Q: A proline set in a glycine-rich loop stands out at this site on the target, a STAS/SEC14 domain-containing protein from Sphingomonas. The binder is a nanobody, and numbering runs sequentially along each chain.

Target: MYTVVPDPIHPLVRIHLSGFFDSAEVAVFWREEQDVARDAFARHGLYDLLIETPGGGPQGQEVLDAFRRIVTESPVKARRIAIVSGSTLLRMQIRRVFVSDTFQVFATTAEAEAWLTSLVADAAATVA

Starting nanobody: EVQLVESGGGLVQAGGSLRLSCVASGIIVRINYMAWYRQPPGNERDWVATIDPDLIDYADSVKGRFTVSRDNAKNTLYLQMNSLEPEDTATYYCWDLNSNIWGQGTLVTVSS

Structure prediction before any mutation:
């Protein structure tokens, strides 16, 4: 199951993905996510994604490939995508599929939210 | 042909224990990435635990109460469930990542 909910104030879309998916369910999710993304982009000029996977674990490879296509082929793209999973194997699956400075995987929602609200400070401390 | 067969489910009182088995054929439990999932009545399948050659990982809701293990000679994956609570009531499934095959499930009912 999924929900896609825009934040009422911030340029952020909150997504919950739960259970075990098939590629047909991913396609239905993608259409709804793009509708919400278009509205967020029109309202704010940009948006971030926070994706939580409550009760979610490892997924079949077909589903991971479908999500990769969404990220690479969607007409409306998020500035940053944060994905939260308590499953070590699911985090490993996600990291193998996605390599990007604007995409990160976290064990907790608190870590993900901190990253989304941070300035890009990771390189600034090493330049001095 | 990959087949997974779960067994060991039943009715148990809260605080009790059960051990589930998943007997596999067509794969090698020792080296495969496998998981236990559960589906509470009227709900979706939720992840319980994962086992691979190097790692065992548990959902927060079961950590400390459930233990995954395997018997390589019997090609069998186990789920030892202790300190059972009514919210653990579900059909329990084993799953193999590489084949994407599920067992038929075994029902666990926890009563107070």
């Amino acid at each position: 199951m999924y929900t896609v909910v825009p934040d009422p104030i911030h340029p952020l879309v909150r997504i919950h993905l739960s259970g075990f998916f098939d590629s047909a369910e991913v396609a239905v999710f993608w259409r709804e996510e793009q509708d919400v993304a278009r509205d967020a982009f029109a309202r704010h000029g940009l948006y971030d994604l926070l994706i939580e996977t409550p009760g979610g674990g490892p997924q079949g490879q077909e589903v991971l490939d479908a999500f990769r296509r969404i990220v690479t082929e969607s007409p409306v793209k998020a500035r940053r995508i944060a994905i939260v999973s308590g499953s070590t194997l699911l985090r490993m699956q996600i990291r193998r599929v996605f390599v990007s400075d604007t995409f990160q995987v976290f064990a907790t929602t608190a870590e993900a939210e901190a990253w989304l609200t941070s300035l890009v400070a990771d390189a600034a401390a090493t330049v001095a | 042909e990959v087949q997974l067969v779960e067994s060991g489910g039943g009715l148990v009182q809260a605080g009790g224990s059960l051990r589930l088995s998943c007997v596999a054929s067509g794969i090698i439990v020792r080296i495969n990435y496998m998981a236990w999932y559960r589906q509470p009545p009227g709900n979706e399948r939720d992840w319980v635990a994962t086992i691979d050659p190097d790692l065992i990982d548990y959902a927060d809701s079961v950590k400390g109460r459930f233990t995954v293990s395997r018997d390589n000679a019997k090609n069998t994956l186990y789920l030892q469930m202790n300190s059972l609570e009514p919210e653990d009531t579900a059909t329990y499934y084993c799953w193999d990542l590489n084949s994407n095959i599920w067992g038929q499930g075994t029902l666990v009912t926890v009563s107070s």

How do they meet?

A: Every structure and binding outcome here is computed, not measured. The binder's Tyr37, Trp47, Trp95 and Trp102 gather around the target's Pro58 loop and Phe20, while its CDR2 lies against target Thr88 and Leu89.

Q: Binder Trp95, in CDR3, rests on target Phe20, Pro58 and Gln59. What is the predicted consequence of Trp95Arg for binding?

A: Decline, and a large one. No reliable complex emerges, probably because a flexible, charged chain cannot replace a broad ring on this nonpolar patch.

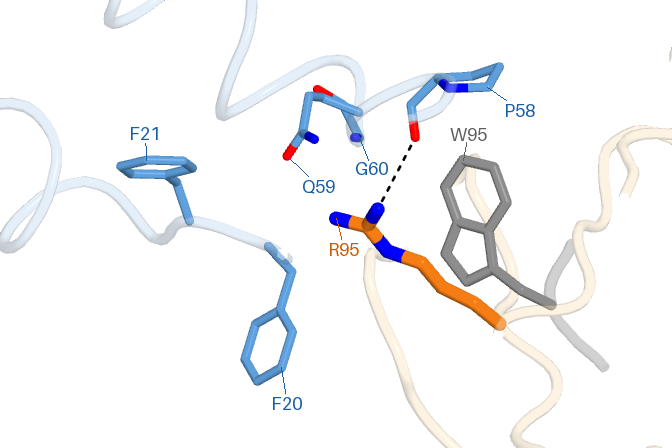
Trp95Arg, with the old side chain gray, the new one orange, and target Phe20, Pro58 and Gln59 blue. Each close-up shows one of several predicted models, with close polar atoms joined by dashes; the discussion ignores those that don't recur across predictions.

Q: Consider Trp95Thr, facing the same residues. Does it raise, lower or preserve predicted binding?

A: Lowers it sharply. The binder has no clear placement, and threonine is likely too short to span the patch.

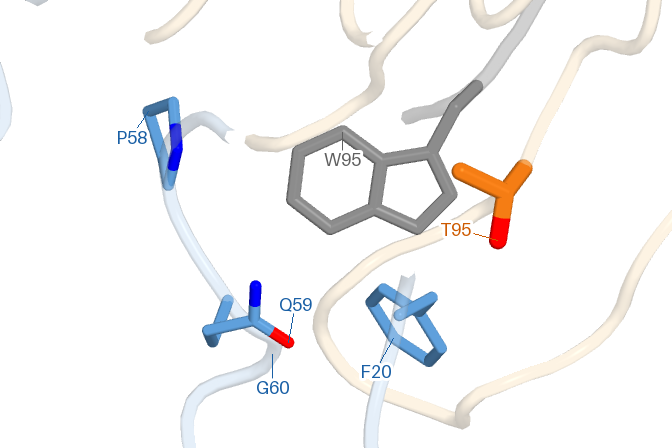
Trp95Thr beside target Phe20, Pro58, Gln59 and Gly60.

Q: Binder Pro53, in CDR2, has no lasting target contact. Does Pro53Gly reduce predicted affinity?

A: No, it raises it, and this design becomes the baseline. Gly53 makes no steady contact either, but binder Asp52 now meets target Leu89, and binder Leu97 meets target Pro58. A backbone hydrogen bond between binder Trp47 and target Gly55 disappears. Glycine's flexibility may let the loop settle differently.

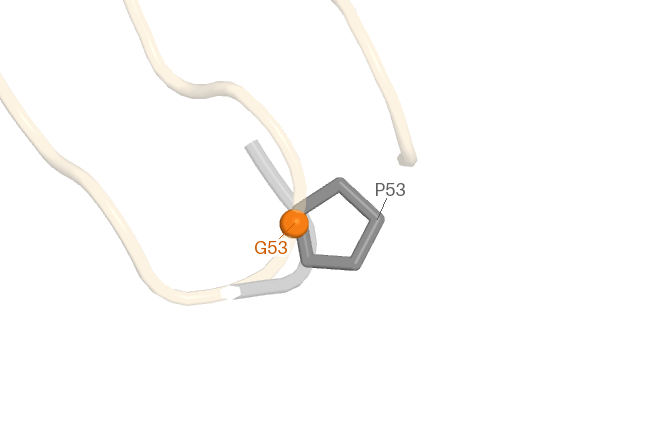
Pro53Gly, with no target residue near enough to draw.

Q: Binder Tyr33, in CDR1, now just grazes target Pro58, Gln93 and Arg96. What word describes the modelled effect of Tyr33Glu?

A: Decline. Glutamate only brushes target Arg96. Its opposite charge apparently does not make up for losing the ring near the proline.

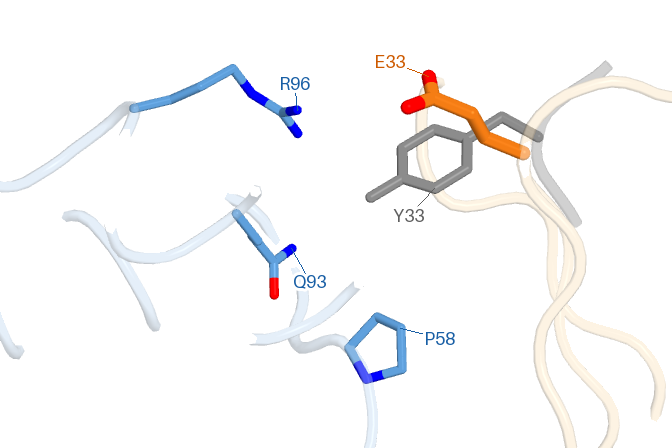
Tyr33Glu near target Pro58, Gln93 and Arg96.

Q: Binder Leu97, in CDR3, leans on target Pro58. Does Leu97Gly raise, lower or preserve expected binding?

A: Lowers it greatly, leaving no dependable pose. This position seems to need a side chain that reaches the target loop.

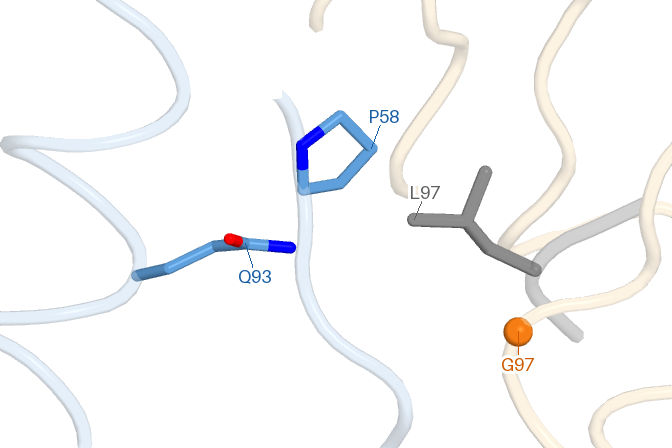
Leu97Gly beside target Pro58 and Gln93.

Q: In this baseline, binder Trp95 covers target Phe20, Pro58, Gln59 and Gly60. Does Trp95Met reduce computed affinity?

A: Yes, severely, and the binder's placement becomes uncertain. Methionine is hydrophobic too, so the ring's size and flatness probably matter.

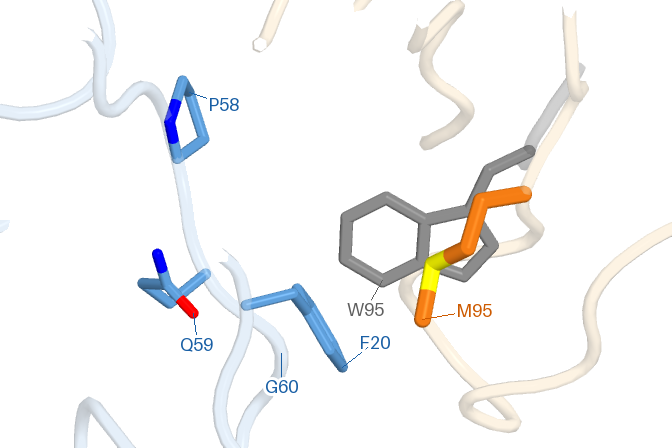
Trp95Met beside target Phe20, Pro58, Gln59 and Gly60.

Q: In CDR2, binder Thr50 touches target Pro58 and Leu89, and binder Leu55 touches target Leu89 and Met92. What is predicted for Thr50Ile + Leu55Arg?

A: Decline, a steep one, with no trustworthy complex. Isoleucine may fit badly, or arginine may suit its nonpolar neighbors poorly. The two effects cannot be separated.

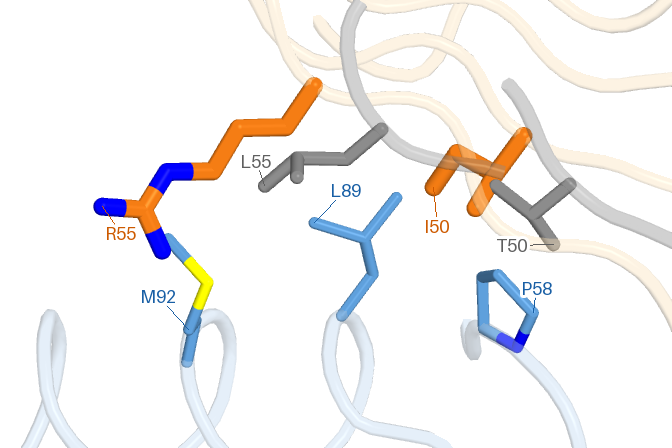
Thr50Ile + Leu55Arg with target Pro58, Leu89 and Met92.

Q: Consider Thr50Asp + Leu97Ala. Both original residues touch target Pro58, and the threonine also meets target Leu89. Does predicted binding rise, fall or hold?

A: It falls a long way, and no convincing pose remains. Burying a charge and shortening the leucine could each be costly.

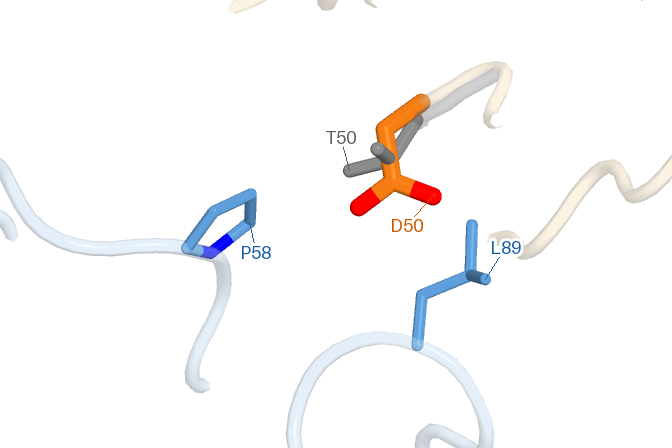
Thr50Asp near target Pro58 and Leu89, with the variant laid onto the earlier design's pose.

Q: Binder Asp52, in CDR2, sits against target Leu89. Does Asp52Tyr reduce modelled affinity?

A: Yes, greatly. Tyrosine still meets that leucine, but binder Leu97 leaves target Pro58, and binder Arg45 loses a backbone hydrogen bond with target Phe20. The bulkier ring may shift the binder.

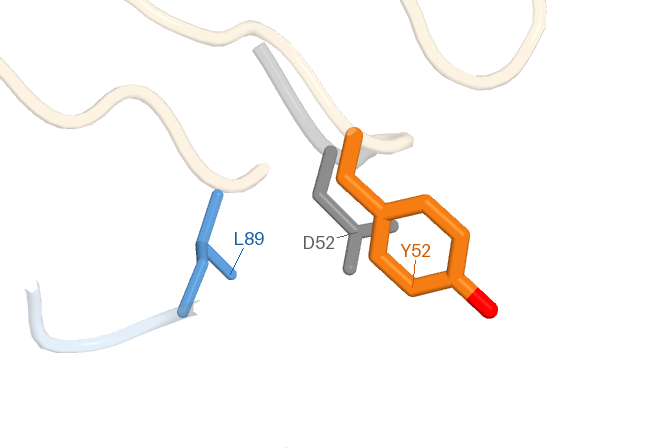
Asp52Tyr beside target Leu89.

Q: And a verdict on the predicted effect of Asp52Asn, at that same contact with target Leu89?

A: Decline, again large, with no reliable placement. Asparagine is similar in size but neutral, so aspartate's charge or hydrogen bonding may support the loop. The leucine contact does not explain it.

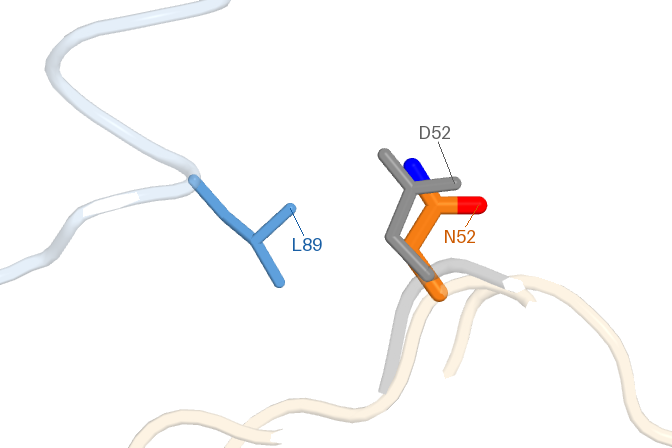
Asp52Asn beside target Leu89.

Q: Consider Trp95Arg again, now on the Pro53Gly baseline, where the ring lies over target Phe20, Pro58, Gln59 and Gly60. Does it raise, lower or preserve computed binding?

A: Lowers it drastically, with no settled complex. The altered CDR2 apparently cannot compensate for the missing ring.

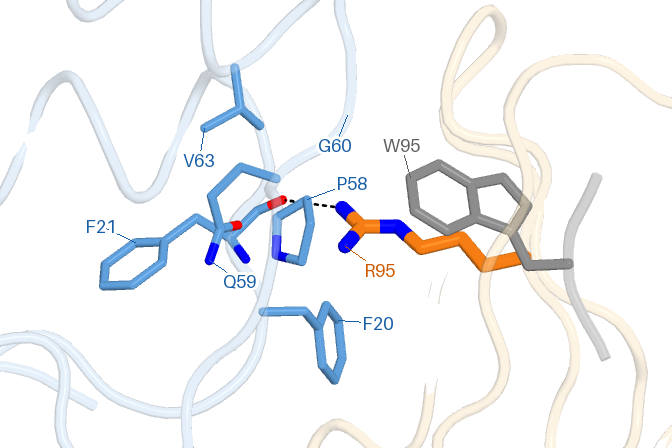
Trp95Arg near target Phe20, Phe21, Pro58, Gln59, Gly60 and Val63.

Q: Returning to binder Asp52 and its contact with target Leu89, does Asp52Leu reduce expected affinity?

A: Yes, sharply, and the complex is poorly defined. A nonpolar side chain should suit a leucine neighbor, so this too suggests that aspartate does something beyond packing.

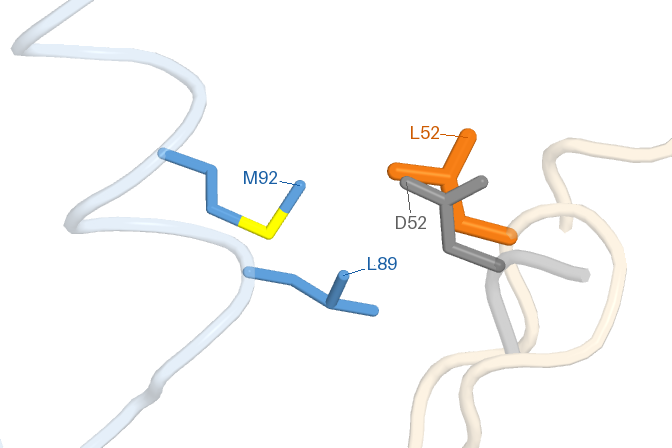
Asp52Leu beside target Leu89 and Met92.

Q: Binder Thr50 meets target Pro58 and Leu89, and binder Leu97 meets the same proline. What is the predicted consequence of Thr50Leu + Leu97Gln?

A: Improvement, and both mutations join Pro53Gly in the baseline. Leu50 keeps the threonine's contacts and adds target Leu90, while Gln97 hydrogen bonds to target Gln93 and the backbone of target Gln59. Binder Tyr37 gains packing against target Pro58, and binder Trp47 against target Leu90, though binder Arg45 loses its backbone bond to target Phe20. Leucine may fill a nonpolar hollow while glutamine satisfies its polar rim, but neither can be credited alone.

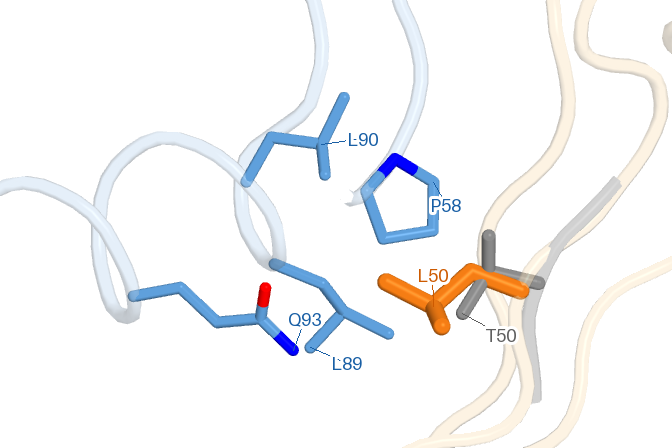
Thr50Leu among target Pro58, Leu89, Leu90 and Gln93.

Q: Binder Asn98, in CDR3, has no persistent contact with the target. Does Asn98Asp raise, lower or preserve modelled binding?

A: Raises it, so the baseline takes this mutation too. Asp98 makes no lasting contact either, but binder Tyr33 now rests on target Pro58. An indirect effect of the charge is possible, though the contacts leave the cause unclear.

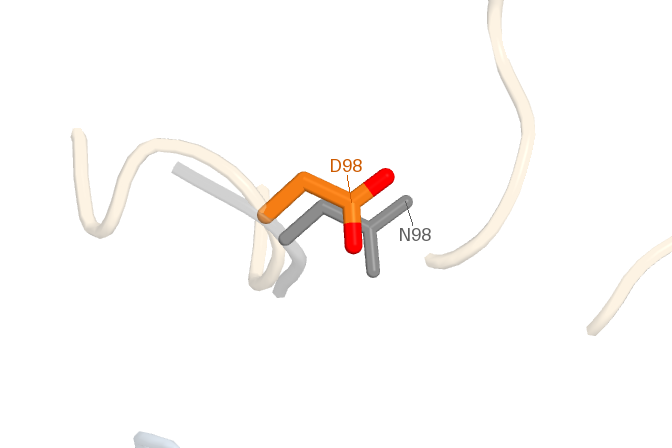
Asn98Asp, with no target residue close enough to show.

Q: Binder Arg30, in CDR1, also lacks a consistent target contact. Does Arg30Gly reduce predicted affinity?

A: Yes, it reduces it. Gly30 finds no steady partner. Binder Tyr33 moves from target Pro58 to Gln93, and binder Trp47 loses target Leu90, while binder Asp52 picks up target Leu89 and binder Gln97 bonds to target Gln93. Glycine may loosen CDR1, but these mixed changes give no clear explanation.

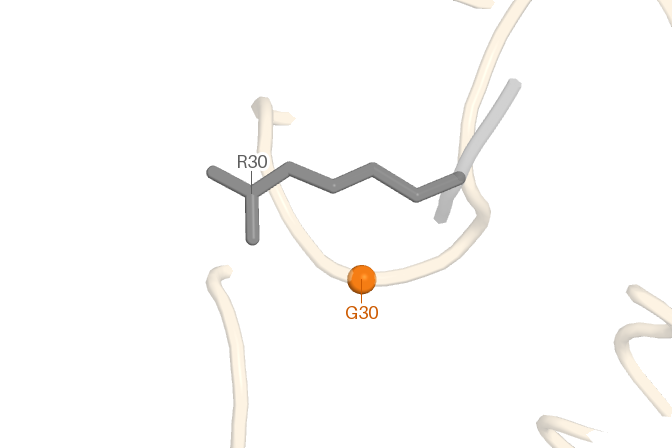
Arg30Gly, with the old binder laid onto the new pose and no target residue near enough to draw.

Q: In CDR2, binder Leu55 and Asp57 both touch target Leu89. The aspartate also hydrogen bonds to target Ser87 and the backbone of target Thr88 and Leu89. What word describes the computed effect of Leu55Ile + Asp57Glu?

A: Decline, a large one, with no credible pose. Glutamate may be too long for that hydrogen bond network, or isoleucine's branching may spoil the packing. Either or both could be responsible.

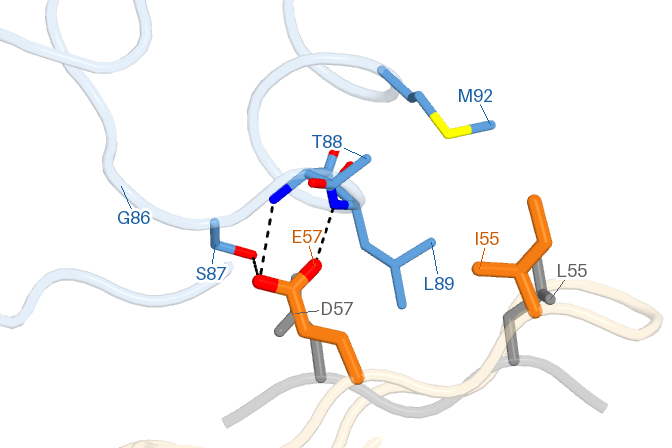
Leu55Ile + Asp57Glu beside target Gly86, Ser87, Thr88, Leu89 and Met92.

Q: Which design comes out best overall?

A: Pro53Gly + Thr50Leu + Leu97Gln + Asn98Asp. It is predicted to bind far better than the starting nanobody, and its interface is modelled with confidence.

Final nanobody: EVQLVESGGGLVQAGGSLRLSCVASGIIVRINYMAWYRQPPGNERDWVALIDGDLIDYADSVKGRFTVSRDNAKNTLYLQMNSLEPEDTATYYCWDQDSNIWGQGTLVTVSS

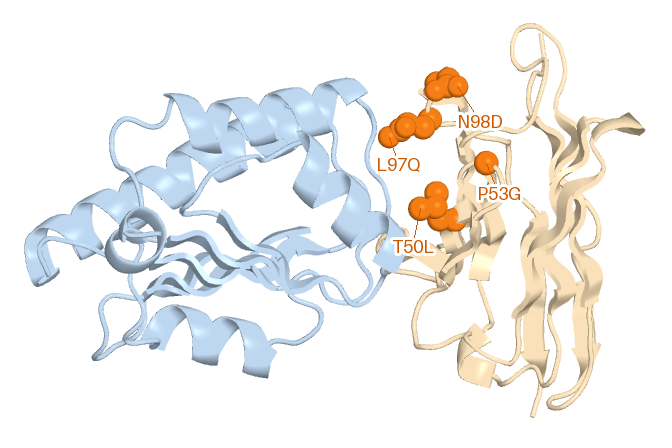
The whole final complex, with the target pale blue, the binder pale orange, and the side chains that differ from the start as orange spheres.

Q: So what does this target want from a binder?

A: The predictions favor aromatic cover for target Phe20 and the Pro58 loop, supplied by binder Tyr33, Tyr37, Trp47, Trp95 and Trp102, with binder leucines at 50 and 55 against target Leu89. Around that core they favor hydrogen bonding side chains: binder Glu44 for target Met1 and Ser18, binder Asp57 for target Ser87 through Leu89, and binder Gln97, introduced together with Leu50, for the backbone of target Gln59. Binder Arg30, Asp52, Gly53 and Asp98 are also preferred, probably for indirect reasons.

The predictions disfavor trading the binder's Trp95 for a nonaromatic residue, its Tyr33 for glutamate, or its Asp52 for a neutral side chain, as well as glycine at 30 or 97. They also go against Thr50Ile + Leu55Arg, Thr50Asp + Leu97Ala and even the conservative Leu55Ile + Asp57Glu, which suggests that side chain length and shape matter here along with chemical class.